Student: The target is ribonuclease 3 from Cyanophyceae: MVELIPPRRRALEHLLARLGFRDPALLEQLRWDLLDQALIHPSLDGRRNNDRLELLGDSVLRILVTEFLFQSYPHLSVGELTAIRSDLTSDAYLAELADLHGLDRYLEVGSSSQNDLAGRGRRLADAFEALLGAFYLSWGIYTLPRLHPWLDPYLHRRVEQWFQDPTRRNPKAALQELTQRLWGSLPEYRLVAAQEHPPHFTMEVWGQGRCWGRGEGRSKKAAEMAAAAQAYEHLQSEKT

The starting minibinder is: MEFSDEDAREIIAEAADIVREKAKRGYPLEDLKIIVYILAYYGFGIPEEEVERALRRIKSAEELVEYLEELLKELLRA

Co-folded model of the target and the binder:
């Protein structure tokens, strides 16, 4: 067990307060060494870092989100729930949640990774999941009811956005409609990168001589859908 | 959790800094309000209805920081 130096322990206590945890009995049950470990990126310490906690936290997140959707949206089809759950557990969304909670202030990163802006979102998403893993190892079966209060407000807002966003169901069709309205022309998809083992594709979507979106996926179609969704958001923000 | 006056000052100062920073990064006000909702209701135990009422009338990140500062004053008086 790693003993935390007082400034680090106090910082984590303040983080817990901002996450809404005020019950001293719950705080006494926390594995503070694991909370610290959840916030150590592998670039800093290859032996004690958040990798294994992230794996556990991925499972915790998926059941939290599934339980949330099951209870809060009982009239949605399984297909709709599955699509929404995919968004709520995505690296992009988890990076936003981690960033909003200020986890970047606590995540310890090796010097080689400190200025890697391309990897920032993934490091934050991984830390967020690792934190959930640390909570699970601390609270066991009681983790889920304790995490819902501080996650559900964000999850509700994201689901509302999902229903208001036409790209979530058919982003290529939504983008096509938008570009026809704005430009009188269709978007053009360009394959930028492809890898077969494991399958990984990167697509860009272009129009008016400019790249509007870039997406990745395990198939060309998935990458095109991701690129179209990004392009739709970019075009919408420039319209306003 | 019962906070010392110094802890309350530091926690709220950090929340205010996060609100300012994330506003600059382009997060919508409604996301920023959730940061403060969680801290006020779950962290400091302010009644939910009171928090929700206060947040409904807030229209900018600057007003949200002002709410955090007023919350600190209330906490220090207790």
């Amino acid at each position: 067990m790693v003993e935390l130096i007082p400034p680090r322990r106090r910082a984590l206590e303040h983080l817990l307060a901002r996450l809404g945890f005020r019950d001293p009995a719950l705080l006494e049950q926390l594995r503070w060494d694991l909370l610290d470990q959840a916030l150590i990126h592998p670039s800093l310490d290859g032996r004690r870092n958040n990798d294994r906690l992230e794996l556990l936290g991925d499972s915790v997140l998926r059941i939290l989100v599934t339980e949330f959707l099951f209870q809060s949206y009982p009239h949605l089809s399984v297909g709709e729930l599955t699509a929404i759950r995919s968004d709520l557990t995505s690296d992009a969304y988890l990076a936003e949640l981690a960033d909003l909670h200020g986890l970047d202030r606590y995540l310890e990163v090796g010097s080689s990774s400190q200025n890697d802006l391309a990897g920032r979102g993934r490091r934050l998403a991984d830390a967020f999941e690792a934190l959930l893993g640390a909570f699970y190892l601390s609270w066991g079966i009681y983790t889920l009811p304790r995490l819902h209060p501080w996650l559900d407000p964000y999850l509700h807002r994201r689901v509302e956005q999902w229903f208001q966003d036409p790209t979530r169901r058919n982003p290529k069709a939504a983008l096509q409609e938008l570009t026809q309205r704005l430009w009188g022309s269709l978007p053009e998809y360009r394959l930028v990168a492809a890898q077969e083992h494991p399958p990984h594709f990167t697509m860009e979507v272009w129009g008016q001589g400019r790249c509007w979106g870039r997406g990745e996926g395990r198939s060309k179609k998935a990458a095109e859908m991701a690129a179209a969704a990004q392009a739709y958001e970019h075009l919408q923000s420039e319209k306003t | 959790m019962e906070f010392s006056d110094e802890d309350a000052r530091e926690i709220i100062a950090e929340a205010a800094d996060i609100v300012r920073e994330k506003a600059k990064r382009g997060y919508p006000l409604e996301d920023l309000k959730i940061i403060v909702y969680i801290l006020a209701y779950y962290g400091f135990g302010i009644p939910e209805e009171e928090v929700e009422r206060a947040l409904r009338r807030i229209k900018s990140a600057e007003e949200l920081v002002e709410y955090l500062e007023e919350l600190l004053k209330e906490l220090l008086r207790a």

Tutor: All structures and binding changes here are computed, not measured, and reflect how a structure prediction model rates each interface.

Student: What do the binder swaps E10D, I34F and Y42Q do? Beforehand, E10 meets target R10 and H14, I34 meets target P153, Y154 and R157, and Y42 meets target G20 and P149.

Tutor: Predicted affinity increases, making this the working design. On the target, D10 keeps the salt bridge to R10, F34 touches P153 and Y154, and Q42 touches G20. These reduced contacts don't explain the gain, and no single swap can take credit.

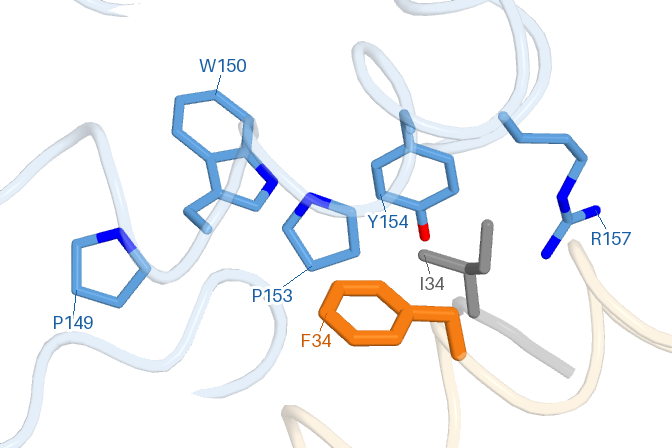
I34F near target P153, Y154 and R157, with the old side chain gray, the new one orange and target residues blue. The close-ups each come from a single predicted structure, whose polar contacts are dashed; the discussion ignores those that don't recur across predictions.

Student: What about D10H, D31G and I35K? D10 and D31 pair with target R10 and R157 respectively, while D31 and I35 rest against target L100.

Tutor: Binding becomes far less likely, by the model, which cannot place the binder reliably. Removing acids, putting glycine in a helix and bringing charge beside a leucine could each contribute.

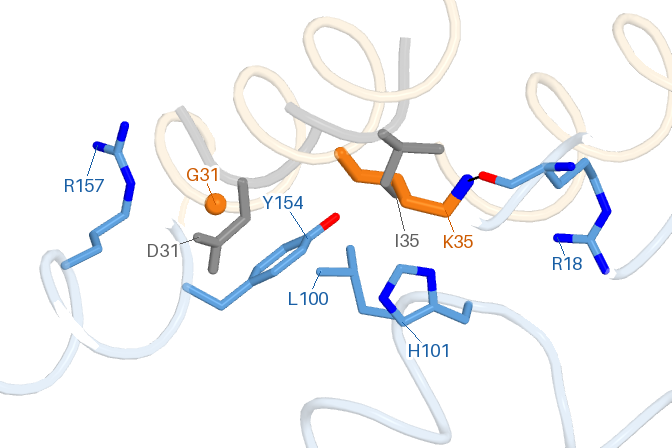
I35K and D31G near target L100, Y154 and R157.

Student: And I18V, in the first helix? I18 lies against target R18 and R105.

Tutor: Predicted affinity holds steady, and I18 stays. Valine reaches only target R105, so the extra carbon seems dispensable.

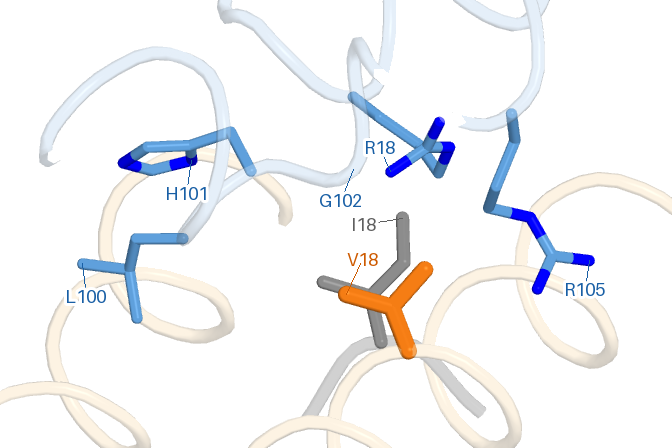
I18V near target R18 and R105.

Student: How about D7Q, A15Q and L32Y? D7 forms a salt bridge with target R10 and a hydrogen bond with target H14. A15 grazes target R18, and L32 grazes target L100.

Tutor: That design is far inferior by the score. Q15 gains a hydrogen bond to target R18, but Q7 and Y32 make only glancing contact, and binder positions 7 and 10 both lose their bridges to target R10. The lost charge pairing may be responsible.

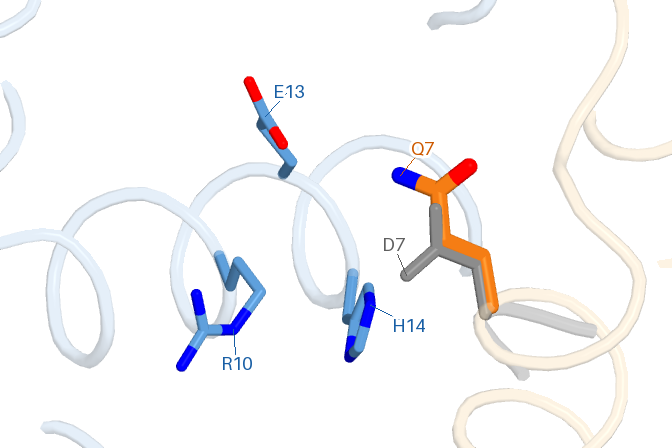
D7Q near target R10, E13 and H14.

Student: What happens with Y27F, F34I and Q42E? Y27 hydrogen-bonds to target D99 and the target E96 backbone, and leans on target L100. F34 touches target P153 and Y154, and Q42 target G20.

Tutor: Predicted affinity decreases sharply. No reliable arrangement emerges, so contacts cannot tell us which swap matters.

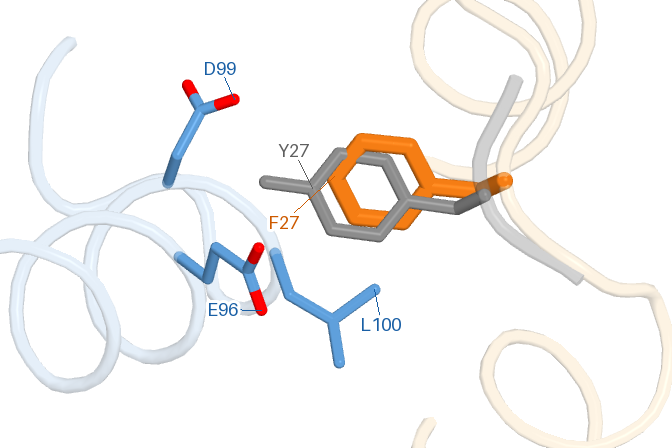
Y27F near target E96, D99 and L100, with the variant laid onto the earlier pose.

Student: And E14W, F44E and G45T? E14 bridges target R18 and R105 and hydrogen-bonds to target Y106. F44 and G45 just brush target R22.

Tutor: By the model, this design is much less likely to bind, and its placement is uncertain. Tryptophan cannot replace an acid between arginines, a plausible cause, though the other swaps may contribute.

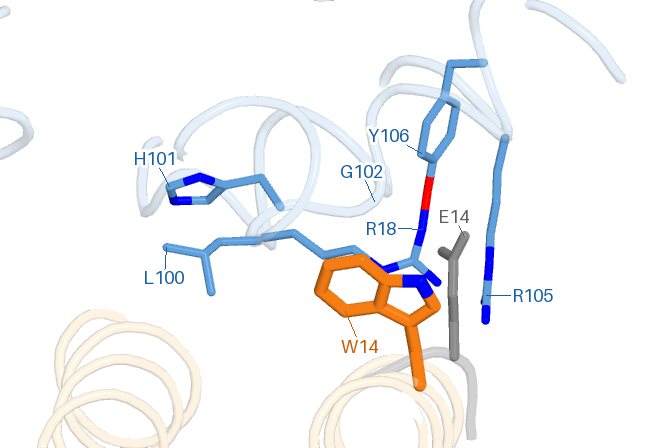
E14W near target R18, R105 and Y106.

Student: What of Y27E alone, replacing the loop tyrosine that meets target E96, D99 and L100?

Tutor: There is a large decrease in predicted affinity. The hydrogen bonds and ring packing disappear, and E27 sits near target D99, which probably repels it.

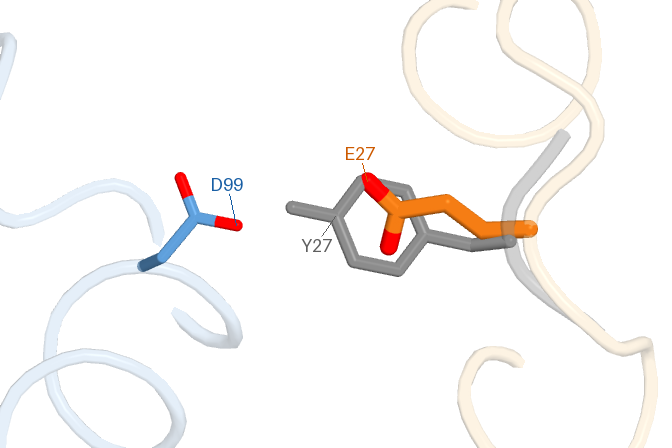
Y27E near target D99, with the old binder laid onto the new pose.

Student: And E21K? E21 pairs with target R105 but also lies near the like-charged target D104.

Tutor: It is inferior by the score. K21 now puts positive charge beside target R105. Binder D17 picks up a bridge to that arginine, apparently without making up the loss.

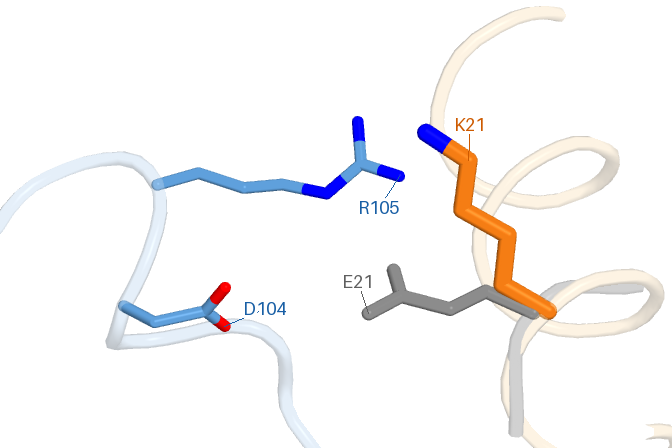
E21K near target D104 and R105.

Student: What does I35L do, in the second helix? I35 rests on target L100.

Tutor: The design is about as likely to bind, by the model, so I35 remains. Leucine touches target L100 and H101, suggesting that a similar hydrophobic shape serves equally well.

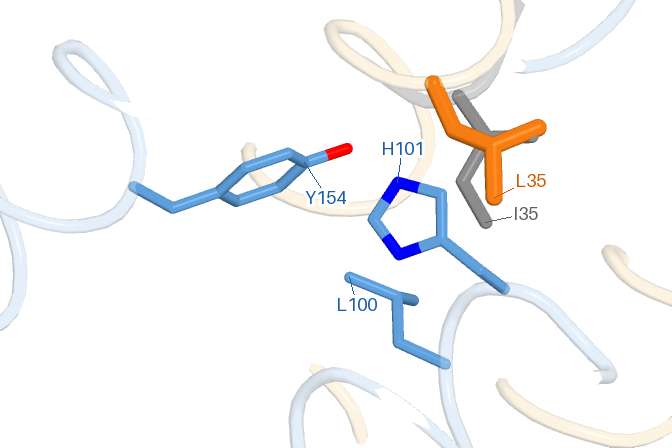
I35L near target L100, H101 and Y154.

Student: And M1E? M1 touches target R22 and L27, with a backbone hydrogen bond to that arginine.

Tutor: Predicted affinity is essentially unchanged, and M1 stays. E1 makes no lasting contact, so this end of the binder probably contributes little.

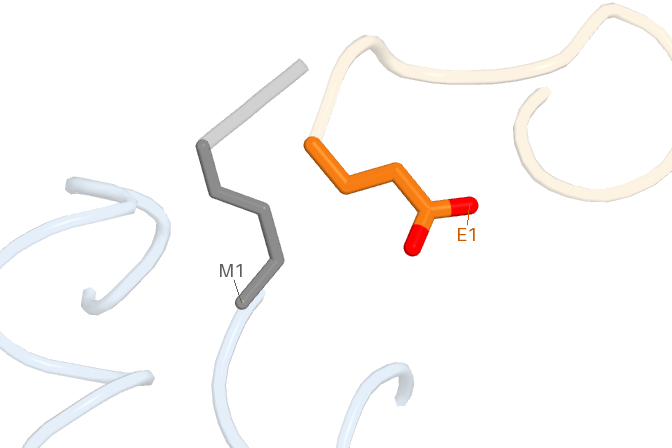
M1E, with the old binder laid onto the new pose and no target residue close enough to draw.

Student: How do Y27F, Y41E and Q42E fare? Y27 meets target E96, D99 and L100, Y41 has no steady partner, and Q42 touches target G20.

Tutor: They are far inferior by the score, with no dependable placement. Losing the Y27 hydroxyl or adding neighboring acids might be responsible, but the effects cannot be separated.

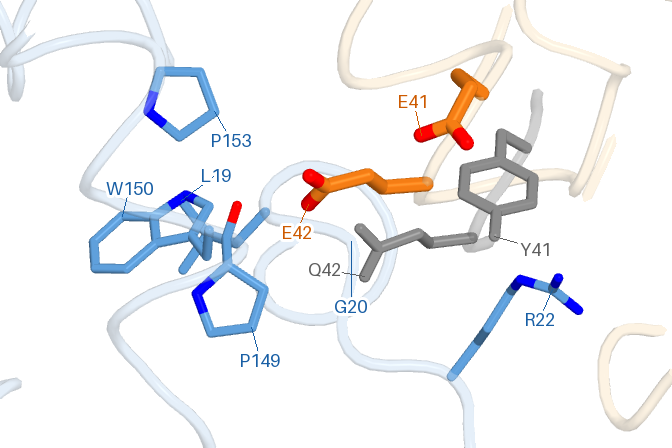
Q42E and Y41E near target G20, P149 and W150.

Student: What about R25K, D31L and I35V? R25 pairs with target D99 near target R120, D31 pairs with target R157, and D31 and I35 touch target L100.

Tutor: Predicted affinity decreases greatly. K25 and V35 keep their predecessors' partners. L31 packs against target L100, Y154 and R157 but cannot form a salt bridge, and binder K22 loses its bridge to target D104. Added packing may be a poor substitute for those pairs.

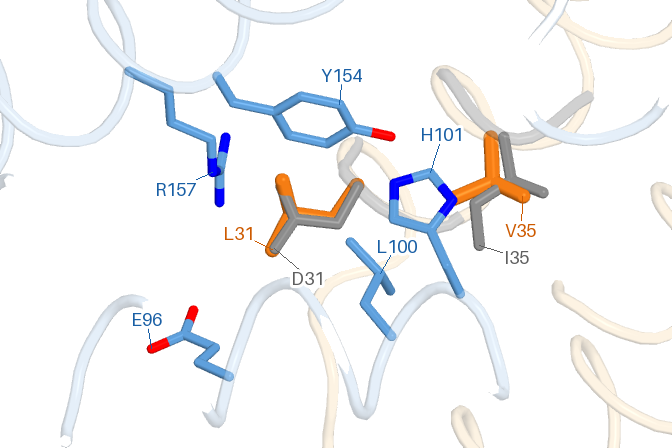
D31L and I35V near target L100, Y154 and R157.

Student: And D7K, I11A and E30R? D7 engages target R10 and H14, I11 rests on that histidine, and E30 skims target R157.

Tutor: The model makes binding far less likely and finds no convincing fit. Both new positive charges could repel target arginines, while alanine offers less packing surface.

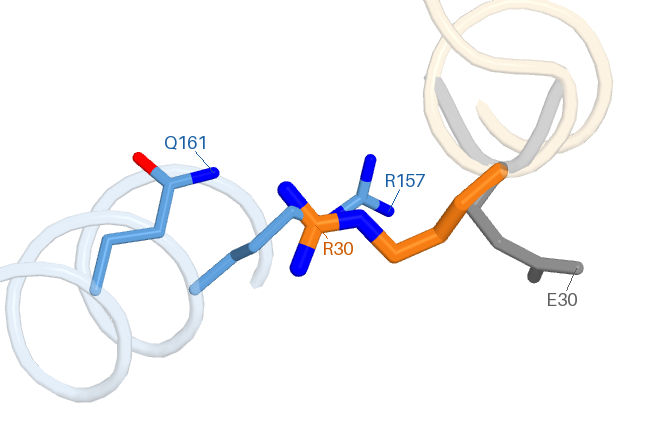
E30R near target R157 and Q161, with the variant laid onto the earlier pose.

Student: What does F34I do alone? F34 lies against target P153 and Y154.

Tutor: It is superior by the score and becomes the working design. The restored isoleucine also reaches target R157, as binder E30 and D31 gain packing there and binder I38 meets target W150. The smaller side chain may let the helix settle better. This suggests that the first design improved despite I34F.

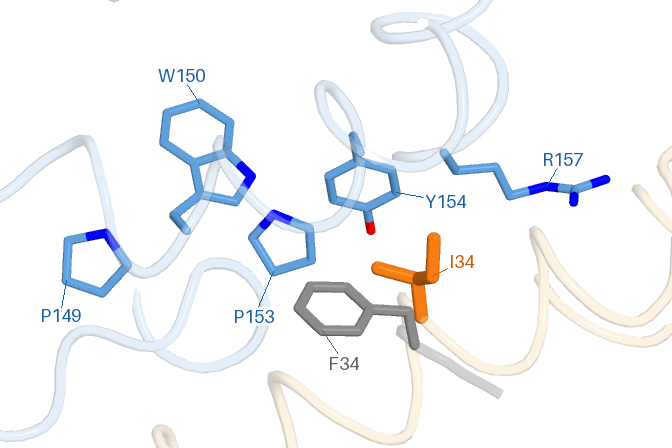
F34I near target W150, P153, Y154 and R157.

Student: And I35L in this working design, where I35 still touches target L100?

Tutor: Again, predicted affinity hardly moves, and I35 is kept. Leucine retains that contact and adds a backbone hydrogen bond to target Y154, with no evident benefit.

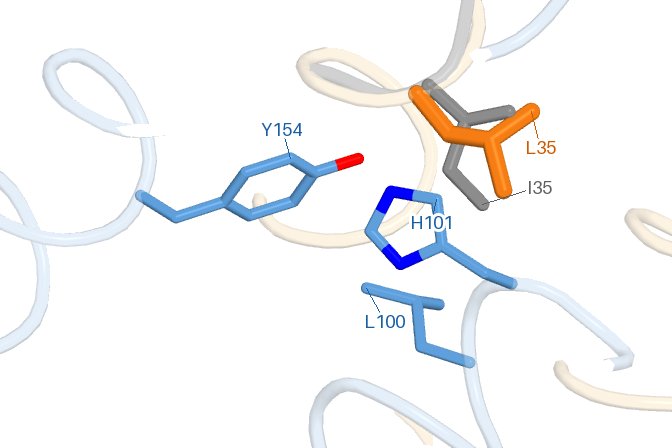
I35L near target L100, H101 and Y154.

Student: What about Y27F alone? Y27 now hydrogen-bonds to target D99 and packs against target D99 and L100.

Tutor: The design is less likely to bind, by the model. Phenylalanine keeps the packing but lacks the hydrogen bond, suggesting that the hydroxyl matters. Binder E6, D7 and D10 also lose their bridges to target R10, which the local change doesn't readily explain.

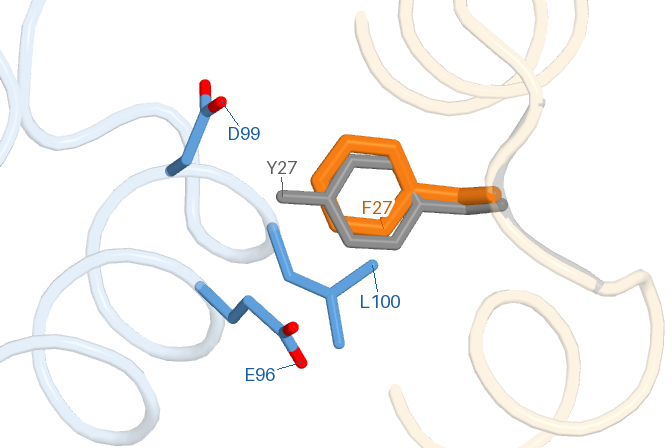
Y27F near target E96, D99 and L100.

Student: And A15E? A15 only grazes target R18.

Tutor: It is level by the score, so A15 stays. E15 bridges to target R18 while binder E14 loses its bridge to target R105, perhaps an even trade.

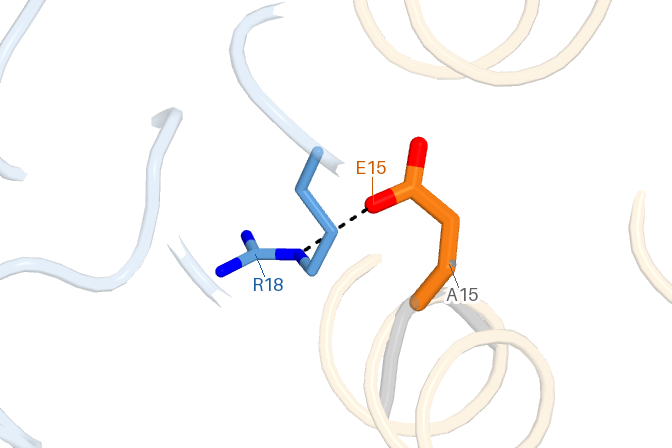
A15E near target R18.

Student: What does E14W do alone? E14 pairs with target R18 and R105 and hydrogen-bonds to target Y106.

Tutor: Predicted affinity decreases steeply, and the binder has no reliable position. This swap is thus damaging by itself, probably because a bulky neutral ring cannot satisfy a site lined with arginines.

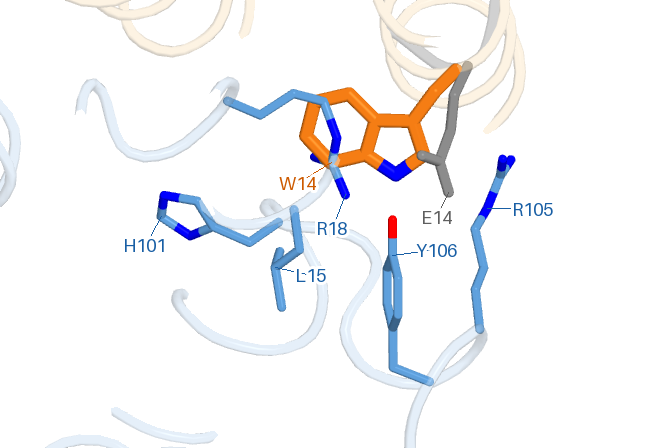
E14W near target R18, R105 and Y106, with the variant laid onto the earlier pose.

Student: Which design is best overall?

Tutor: The working design with E10D and Y42Q, which is far superior to the start by the score: MEFSDEDARDIIAEAADIVREKAKRGYPLEDLKIIVYILAYQGFGIPEEEVERALRRIKSAEELVEYLEELLKELLRA

Its D10 pairs with target R10, and its Q42 touches target G20 and hydrogen-bonds to the target P149 backbone. Neither swap appears alone, so their shares of the gain are unknown.

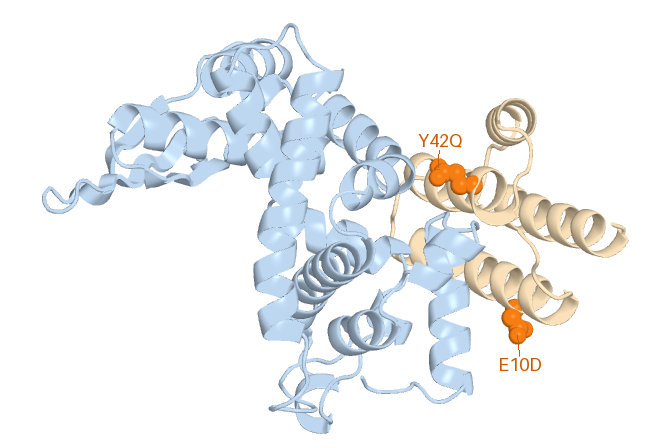
The final complex, with the target pale blue, the binder pale orange and the E10D and Y42Q side chains as orange spheres.

Student: So what does this target want from a binder?

Tutor: The predictions favor acids facing its arginines. The clearest cases are binder E14, between target R18 and R105, and binder E21, beside target R105. Binder D7 and D10 at target R10, and binder D31 at target R157, fit the pattern, though their evidence comes from combined swaps.

At target D99 and L100, the predictions favor tyrosine at binder position 27, supplying both ring and hydroxyl, with binder K22 and R25 providing positive charge nearby. Along the binder's second helix, they prefer isoleucine to phenylalanine at 34, accept isoleucine or leucine at 35, and accommodate glutamine at 42. Binder positions 1, 15 and 18 tolerate the swaps tried.

They disfavor tryptophan at binder position 14, removing the hydroxyl at 27, giving up salt bridges without replacement, and placing like charge against target D99 or R105.